# Designing a minibinder against dihydroneopterin aldolase

A phenylalanine in a surface loop marks this site on dihydroneopterin aldolase from a Saprospiraceae bacterium. Nearby, another loop mixes nonpolar and charged side chains.

Target sequence: MNARVGIENAEFFSFHGYYPEERKSGHVFLVTAWVELGYSNKKDQVLSNTVNYENIFRISKEEMEIPRILLETVASDILIRLKTEFPEIRNGFVRIQKQAPQLGGKVESSFVEMTL

Starting binder, 79 residues: SELERVVAELREERDRRPDPALAEAIQSAEMFLELSEIPEARRPAGGNVRQVKRLARRSPAARRVYRALKRAYRRLRRQ

The predicted pose of the binder on its target:
Amino acid sequence: MNARVGIENAEFFSFHGYYPEERKSGHVFLVTAWVELGYSNKKDQVLSNTVNYENIFRISKEEMEIPRILLETVASDILIRLKTEFPEIRNGFVRIQKQAPQLGGKVESSFVEMTL
Amino acid sequence: SELERVVAELREERDRRPDPALAEAIQSAEMFLELSEIPEARRPAGGNVRQVKRLARRSPAARRVYRALKRAYRRLRRQ
């Protein structure tokens, strides 16, 4: 039996972008991240070092605070840190959305997605 | 500034001998400098310091970037 734990559309104002002017203006990003782990029937047992959504949010926030040229780098680093800090996870997913991107038309968001 | 001088010096070492950790540390320091005068970027600027600290474990040259970046960050926070 597998459980999925994560955060959905966590909002960050961050300074990612390919061009210097893009980075300097700052943009609103949304992060969705989850992991899959094996679930044992140990009802209400508290296991130290197990992943929870607070850990996922913390790691996501810390990586979003590092300006990057490519959002793929941010997504990759989130997943790598999650797997490193919580080796028991079986799979992972990150989506990073940039809101209102300047693409020459009306687009609600652009995104990258990455899986472990 | 010290950080600008260290980065400029180490660009030559990066170009002379492949060191992926140094290259990444230089890029992070350059982005720190680029964003240092933007008030909204000041709060998250500690992210660059944490990143370069991790890189410093893999490269003595990246450790020089880390030390200069940490001092620059501490000065930025006093403003």

All structures and binding effects described here are predicted by computation, and none is measured. Each step mutates the binder and is compared with the baseline, the best design up to that point.

## Helix 2 and the adjoining loop

Q: Step 1 makes E34V/L35T in helix 2. What happens?

A: Predicted binding is much weaker. Binder E34 originally forms a salt bridge with target R23 and lies against P20 and K24, while binder L35 contacts target F15, K24 and P67. The variant has no reliable bound structure. Valine cannot pair with arginine and threonine offers less nonpolar surface than leucine, so either mutation could be responsible.

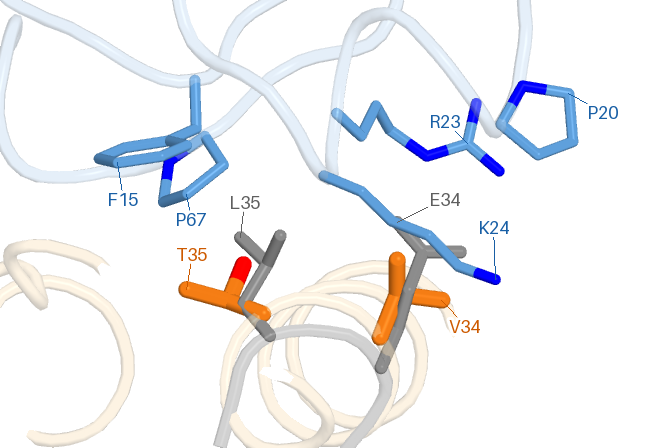
E34V/L35T near target F15, P20, R23, K24 and P67, with old side chains in gray, new ones in orange and target residues in blue. The close-ups each come from a single predicted structure, whose polar contacts are dashed; some don't hold up in repeat predictions, and the text doesn't count them.

Q: What does I38S, in the loop after helix 2, do in step 2?

A: It brings a large predicted loss. Binder I38 rests against target K24, and with serine the binder cannot be placed with confidence. Lysine has a hydrocarbon stem beneath its charged tip, which a small polar residue probably covers poorly.

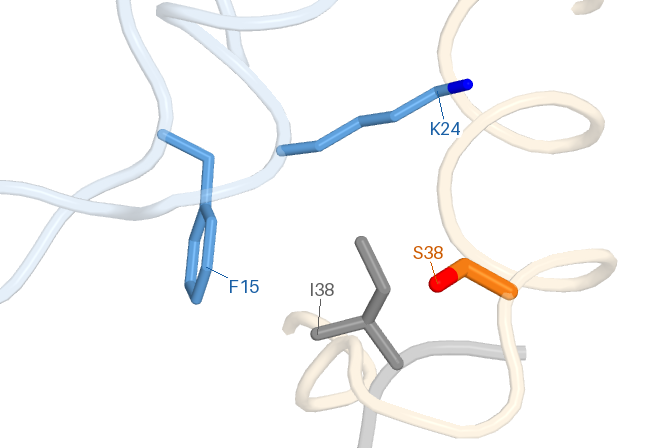
I38S laid onto the earlier pose, beside target F15 and K24.

## Helix 3 and its neighbors

Q: Step 3 tries A41P/N48Y in helix 3. How does it fare?

A: The calculation disfavors it. Binder N48 only grazes target I66 and P67, whereas Y48 packs against P67, and binder R43 picks up target F13 and F15. However, P41 keeps no stable contact where alanine touched target F15. Binder M31 also loses target P67, and binder E34 loses target P20 and K24. The new contacts apparently fail to repay those lost.

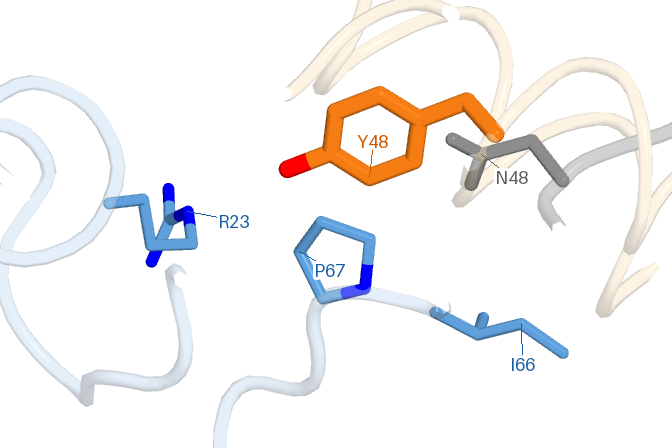
N48Y with target R23, I66 and P67.

Q: How does I38L, in the loop, compare in step 4?

A: Predicted binding is essentially unchanged. Binder L38 keeps the contact with target K24 and adds F15. Binder E37 gains a salt bridge to target K24, while binder A41 loses target F15. Alongside step 2, this suggests that a medium-sized aliphatic residue suits position 38. The baseline keeps isoleucine.

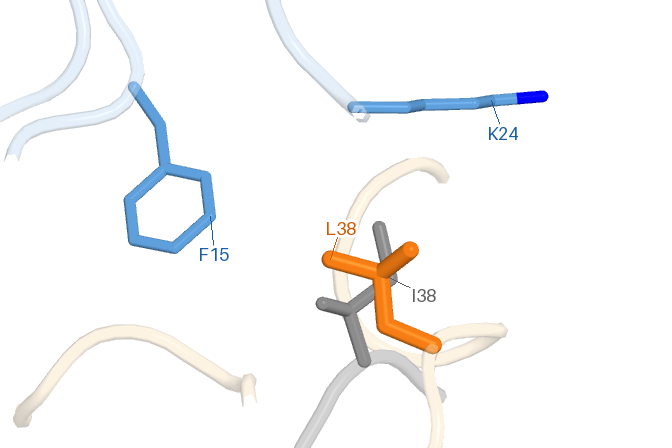
I38L beside target F15 and K24.

Q: Step 5 introduces E24G/L35K in helix 2. What follows?

A: The pair is predicted to impair binding severely, and no dependable pose emerges. Glycine removes binder E24's salt bridge with target R68 and may loosen the helix. Lysine at 35 puts a positive charge where leucine met target F15, P67 and the already positive K24. The two effects cannot be separated.

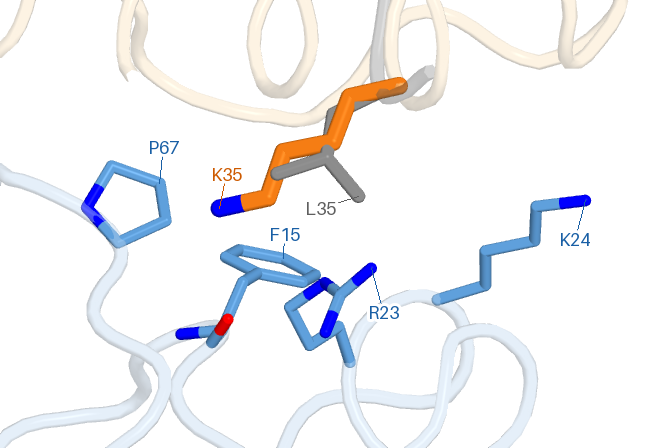
L35K laid onto the earlier pose, near target F15, R23, K24 and P67.

Q: What comes of E40D/A41L, early in helix 3, in step 6?

A: The calculation strongly disfavors it. Before, binder E40 brushes target F13 and F15, and binder A41 sits against F15. Neither replacement holds a consistent contact. Leucine may be too large for the space alanine occupied, though the shorter acid at 40 could also contribute.

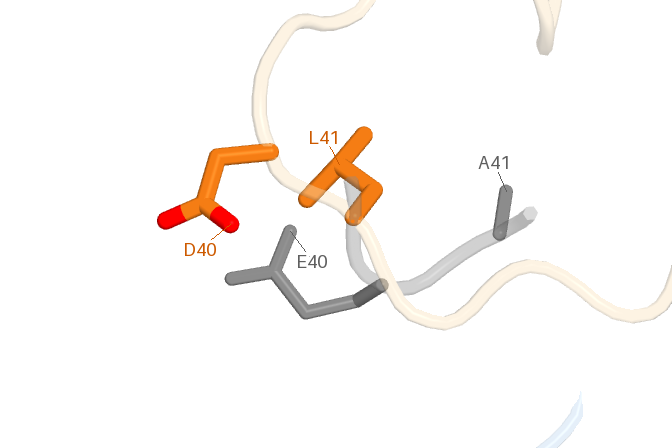
E40D/A41L, with the old binder laid onto the new pose.

Q: Step 7 combines E34D in helix 2 with N48F in helix 3. What is the result?

A: Predicted binding is weaker. Binder D34 keeps glutamate's charge but is a carbon shorter, and it only skims target R23 and K24, without the salt bridge or the P20 contact. Binder F48 and P44 both gain packing on target P67. Meanwhile, binder L35 loses target F15 and P67, and binder A41 loses F15. As in step 3, an aromatic residue at 48 comes with losses elsewhere, but neither step tests it alone.

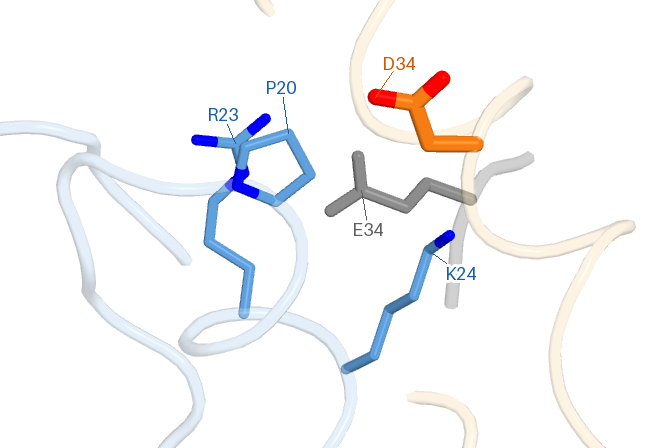
E34D with target P20, R23 and K24.

## Along the target loop from E65 to I69

Q: How does L35W, in helix 2, fare in step 8?

A: It produces a large predicted loss. Leucine at binder position 35 fits among target F15, K24 and P67, but tryptophan yields no trustworthy complex. Its rigid double ring is probably too bulky. Together with the threonine and lysine variants, this suggests that the position needs both nonpolar character and a size near leucine's.

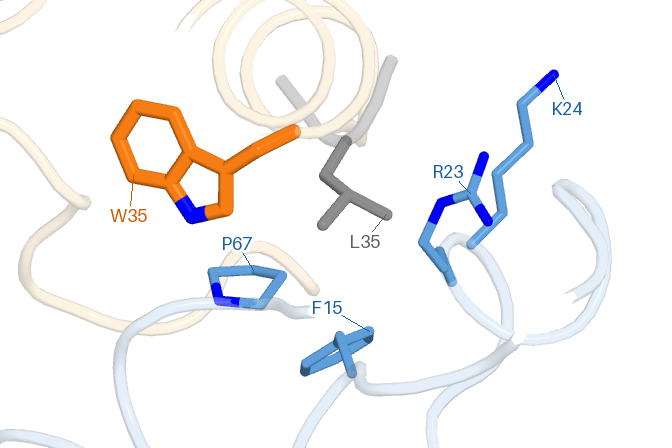
L35W among target F15, R23, K24 and P67.

Q: Step 9 makes Q51Y in helix 3. What is the effect?

A: Predicted binding is stronger, and Y51 joins the baseline. Binder Q51 touches target I66, while tyrosine lies against both I66 and R68. An aromatic ring can cover an isoleucine and also rest along an arginine, which plausibly explains the benefit of this single mutation.

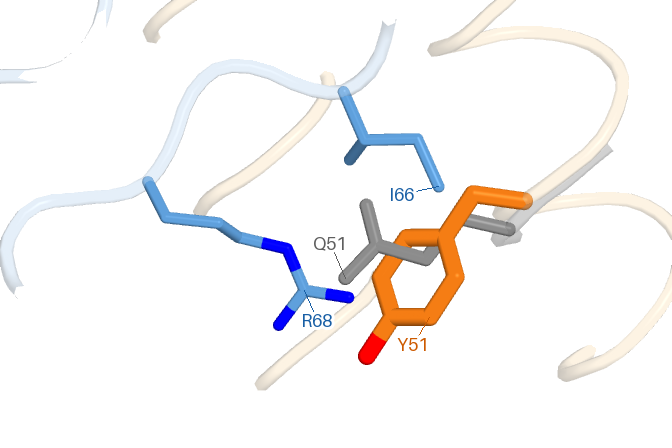
Q51Y with target I66 and R68.

Q: What does M31T/Y51F, spanning helices 2 and 3, do in step 10?

A: It is predicted to impair binding greatly, leaving the pose uncertain. Binder M31 reaches target R23, P67, R68 and I69, a spread that short, polar threonine is unlikely to match. Phenylalanine keeps the ring that met target I66 and R68 but drops the hydroxyl. Because both change together, the step does not show whether that hydroxyl matters.

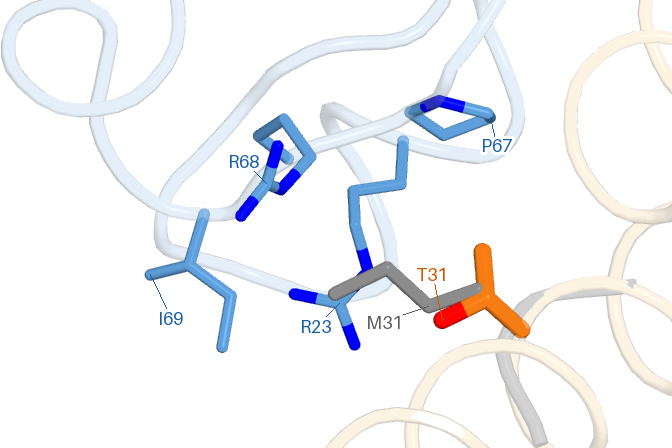
M31T near target R23, P67, R68 and I69.

## Around target F15 and P67

Q: Step 11 pairs Q27I in helix 2 with P44F in helix 3. How does it compare?

A: The result is a predicted gain, and both mutations are carried forward. Binder I27 packs against target I69, which glutamine hardly reached. In the baseline, binder P44 touches target F15 and E65, and phenylalanine extends this to S14 and P67. Binder R54 also gains a salt bridge with target D77, although binder E34 loses target P20 and K24, and binder L35 loses K24. Wider nonpolar coverage probably outweighs these losses, but neither mutation can take the credit alone.

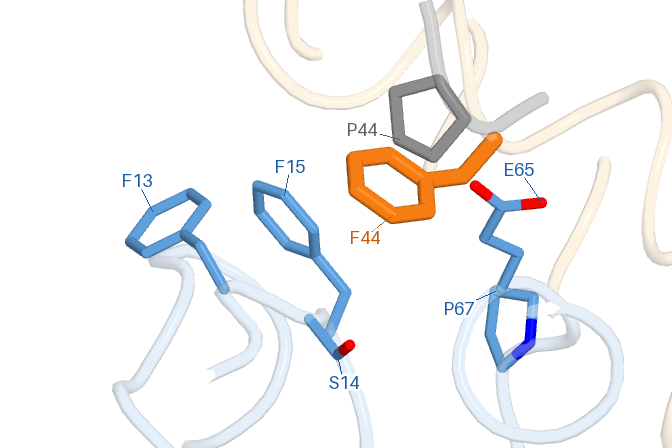
P44F with target F13, S14, F15, E65 and P67.

Q: What happens with F44I/R54N, both in helix 3, in step 12?

A: Predicted binding is far weaker, with no convincing bound arrangement. Isoleucine probably cannot span target S14, F15, E65 and P67 as the ring does. Asparagine gives up binder R54's salt bridges with target E63 and D77. It also removes a positive charge near target R68 and R81, but any relief from that repulsion does not rescue the pair.

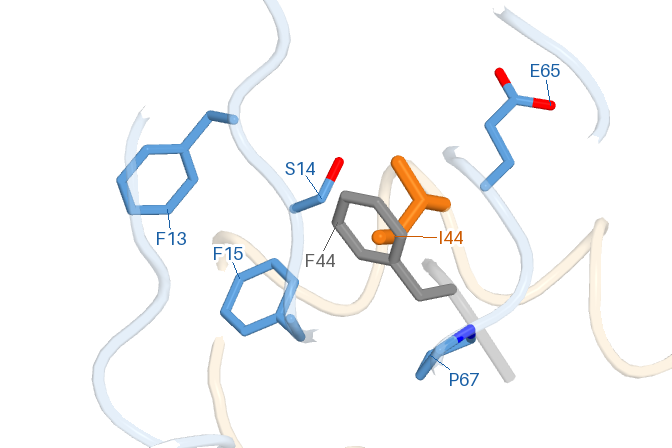
F44I near target F13, S14, F15, E65 and P67.

Q: Step 13 tries A41G/N48L in helix 3. What is the outcome?

A: The calculation favors it, and both mutations enter the baseline. Binder L48 rests on target P67, which asparagine only brushed. Binder G41 has less contact with target F15 than alanine did, but binder I38 now reaches F15 and binder F44 reaches target F13. Glycine may let these neighbors settle closer. Tyrosine and phenylalanine at 48 also met P67 in disfavored variants, so that contact alone does not explain the result.

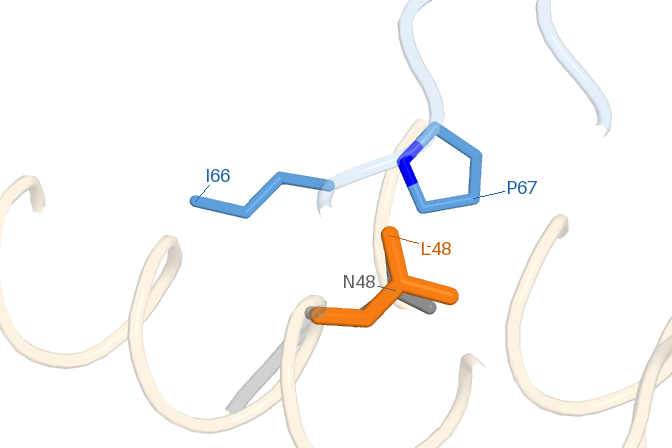
N48L with target I66 and P67.

Q: How does M31Q/I38W, in helix 2 and the loop, fare in step 14?

A: A large predicted loss follows, and the binder's position becomes doubtful. Glutamine is about as long as methionine but brings a polar amide to the spot among target R23, P67, R68 and I69. Tryptophan may crowd target F15 and K24, where isoleucine fitted. Either could account for the loss.

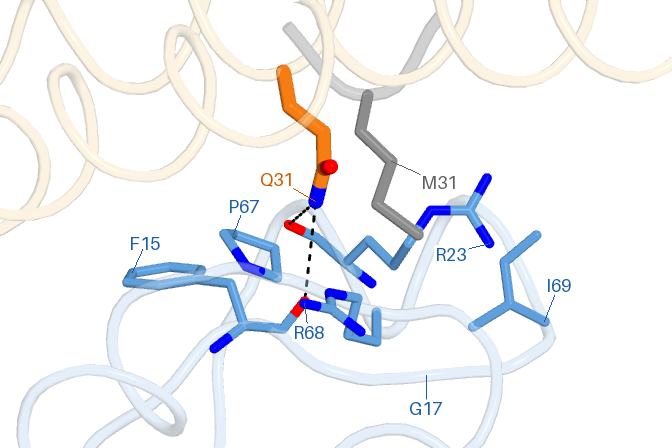
M31Q near target F15, G17, R23, P67, R68 and I69.

Q: Step 15 makes M31L in helix 2. What changes?

A: Predicted binding stays about level, and the baseline retains methionine. Binder L31 contacts the same target residues, R23, P67, R68 and I69. The position therefore seems to need nonpolar bulk rather than sulfur, a reading consistent with the threonine and glutamine variants.

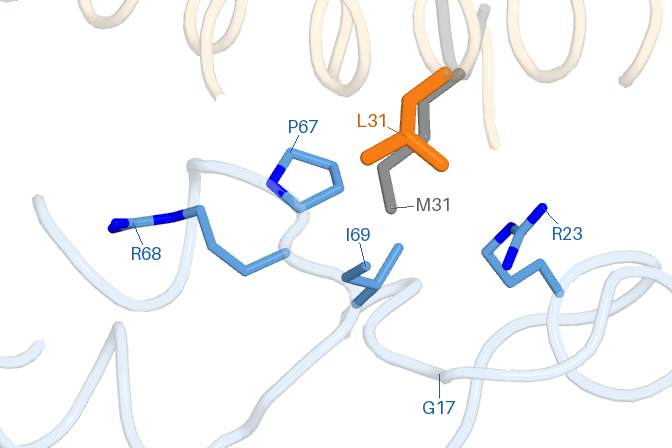
M31L with target G17, R23, P67, R68 and I69.

## The target-facing side of helix 3

Q: What does F44N/G47H do in step 16?

A: It is strongly disfavored by the calculation, which finds no reliable pose. Asparagine replaces the ring lying across target F13, S14, F15, E65 and P67 with a small polar group. Histidine adds bulk where binder G47 just grazes target E65 and I66. Lost packing and crowding are both plausible causes.

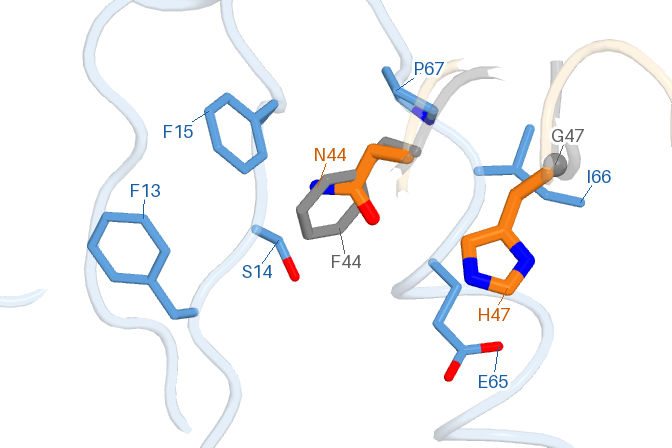
F44N/G47H near target F13, S14, F15, E65, I66 and P67.

Q: Step 17 introduces E40P/Y51R. How does it turn out?

A: Predicted binding is much weaker, and the complex cannot be modelled with confidence. Binder E40 lies against target F15 in the baseline, and proline may alter both that contact and the start of helix 3. Arginine replaces the ring covering target I66 and R68, and could repel R68. Their separate contributions are unknown.

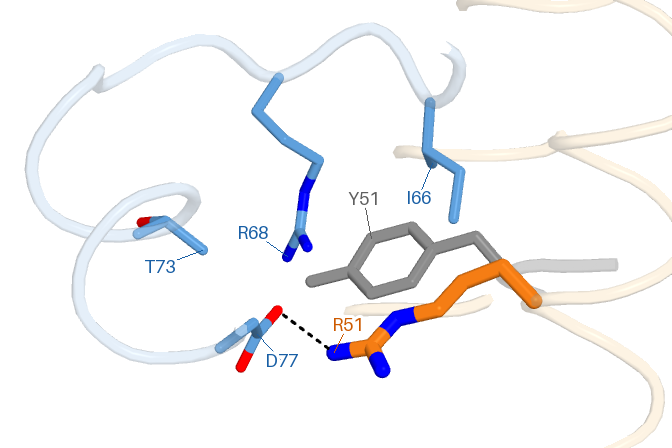
Y51R near target I66, R68, T73 and D77.

## The complete interface

The best design comes from step 13 and carries Q27I/A41G/P44F/N48L/Q51Y. Its predicted binding is far stronger than the starting binder's, and its interface is modelled with confidence.

Final sequence: SELERVVAELREERDRRPDPALAEAIISAEMFLELSEIPEGRRFAGGLVRYVKRLARRSPAARRVYRALKRAYRRLRRQ

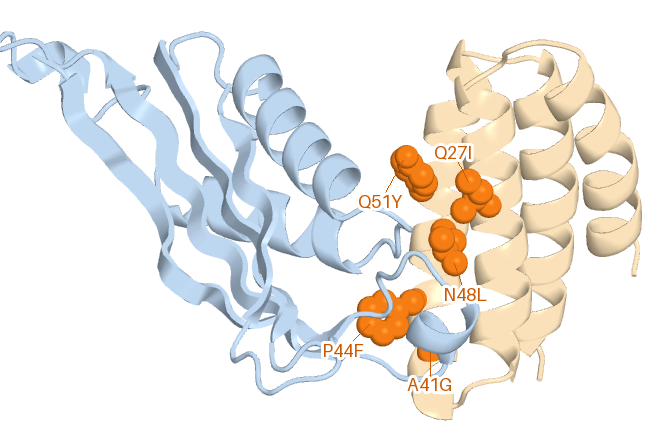
The final complex, with the target in pale blue, the binder in pale orange and side chains that differ from the start as orange spheres.

The predictions favor well-fitted nonpolar coverage of target F15 and the I66 to I69 stretch. On the binder, that means methionine or leucine at 31, leucine at 35, and isoleucine or leucine at 38. Tyrosine at 51, against target I66 and R68, is the only mutation favored on its own. Phenylalanine at 44 spans the two target loops, isoleucine at 27 covers target I69, and leucine at 48 covers target P67, with glycine at 41 leaving room near F15. These four are supported only in pairs.

The favored design also keeps binder E40 against target F15, binder E34 paired with target R23, and binder R54 paired with target E63 and D77.

The calculation argues most directly against serine at 38 and tryptophan at 35. Paired mutations add tentative warnings against polar residues at 31, 35 and 44, extra bulk at 38, 41 and 47, aromatic rings at 48, proline at 40 or 41, arginine at 51, and disrupting the salt bridges.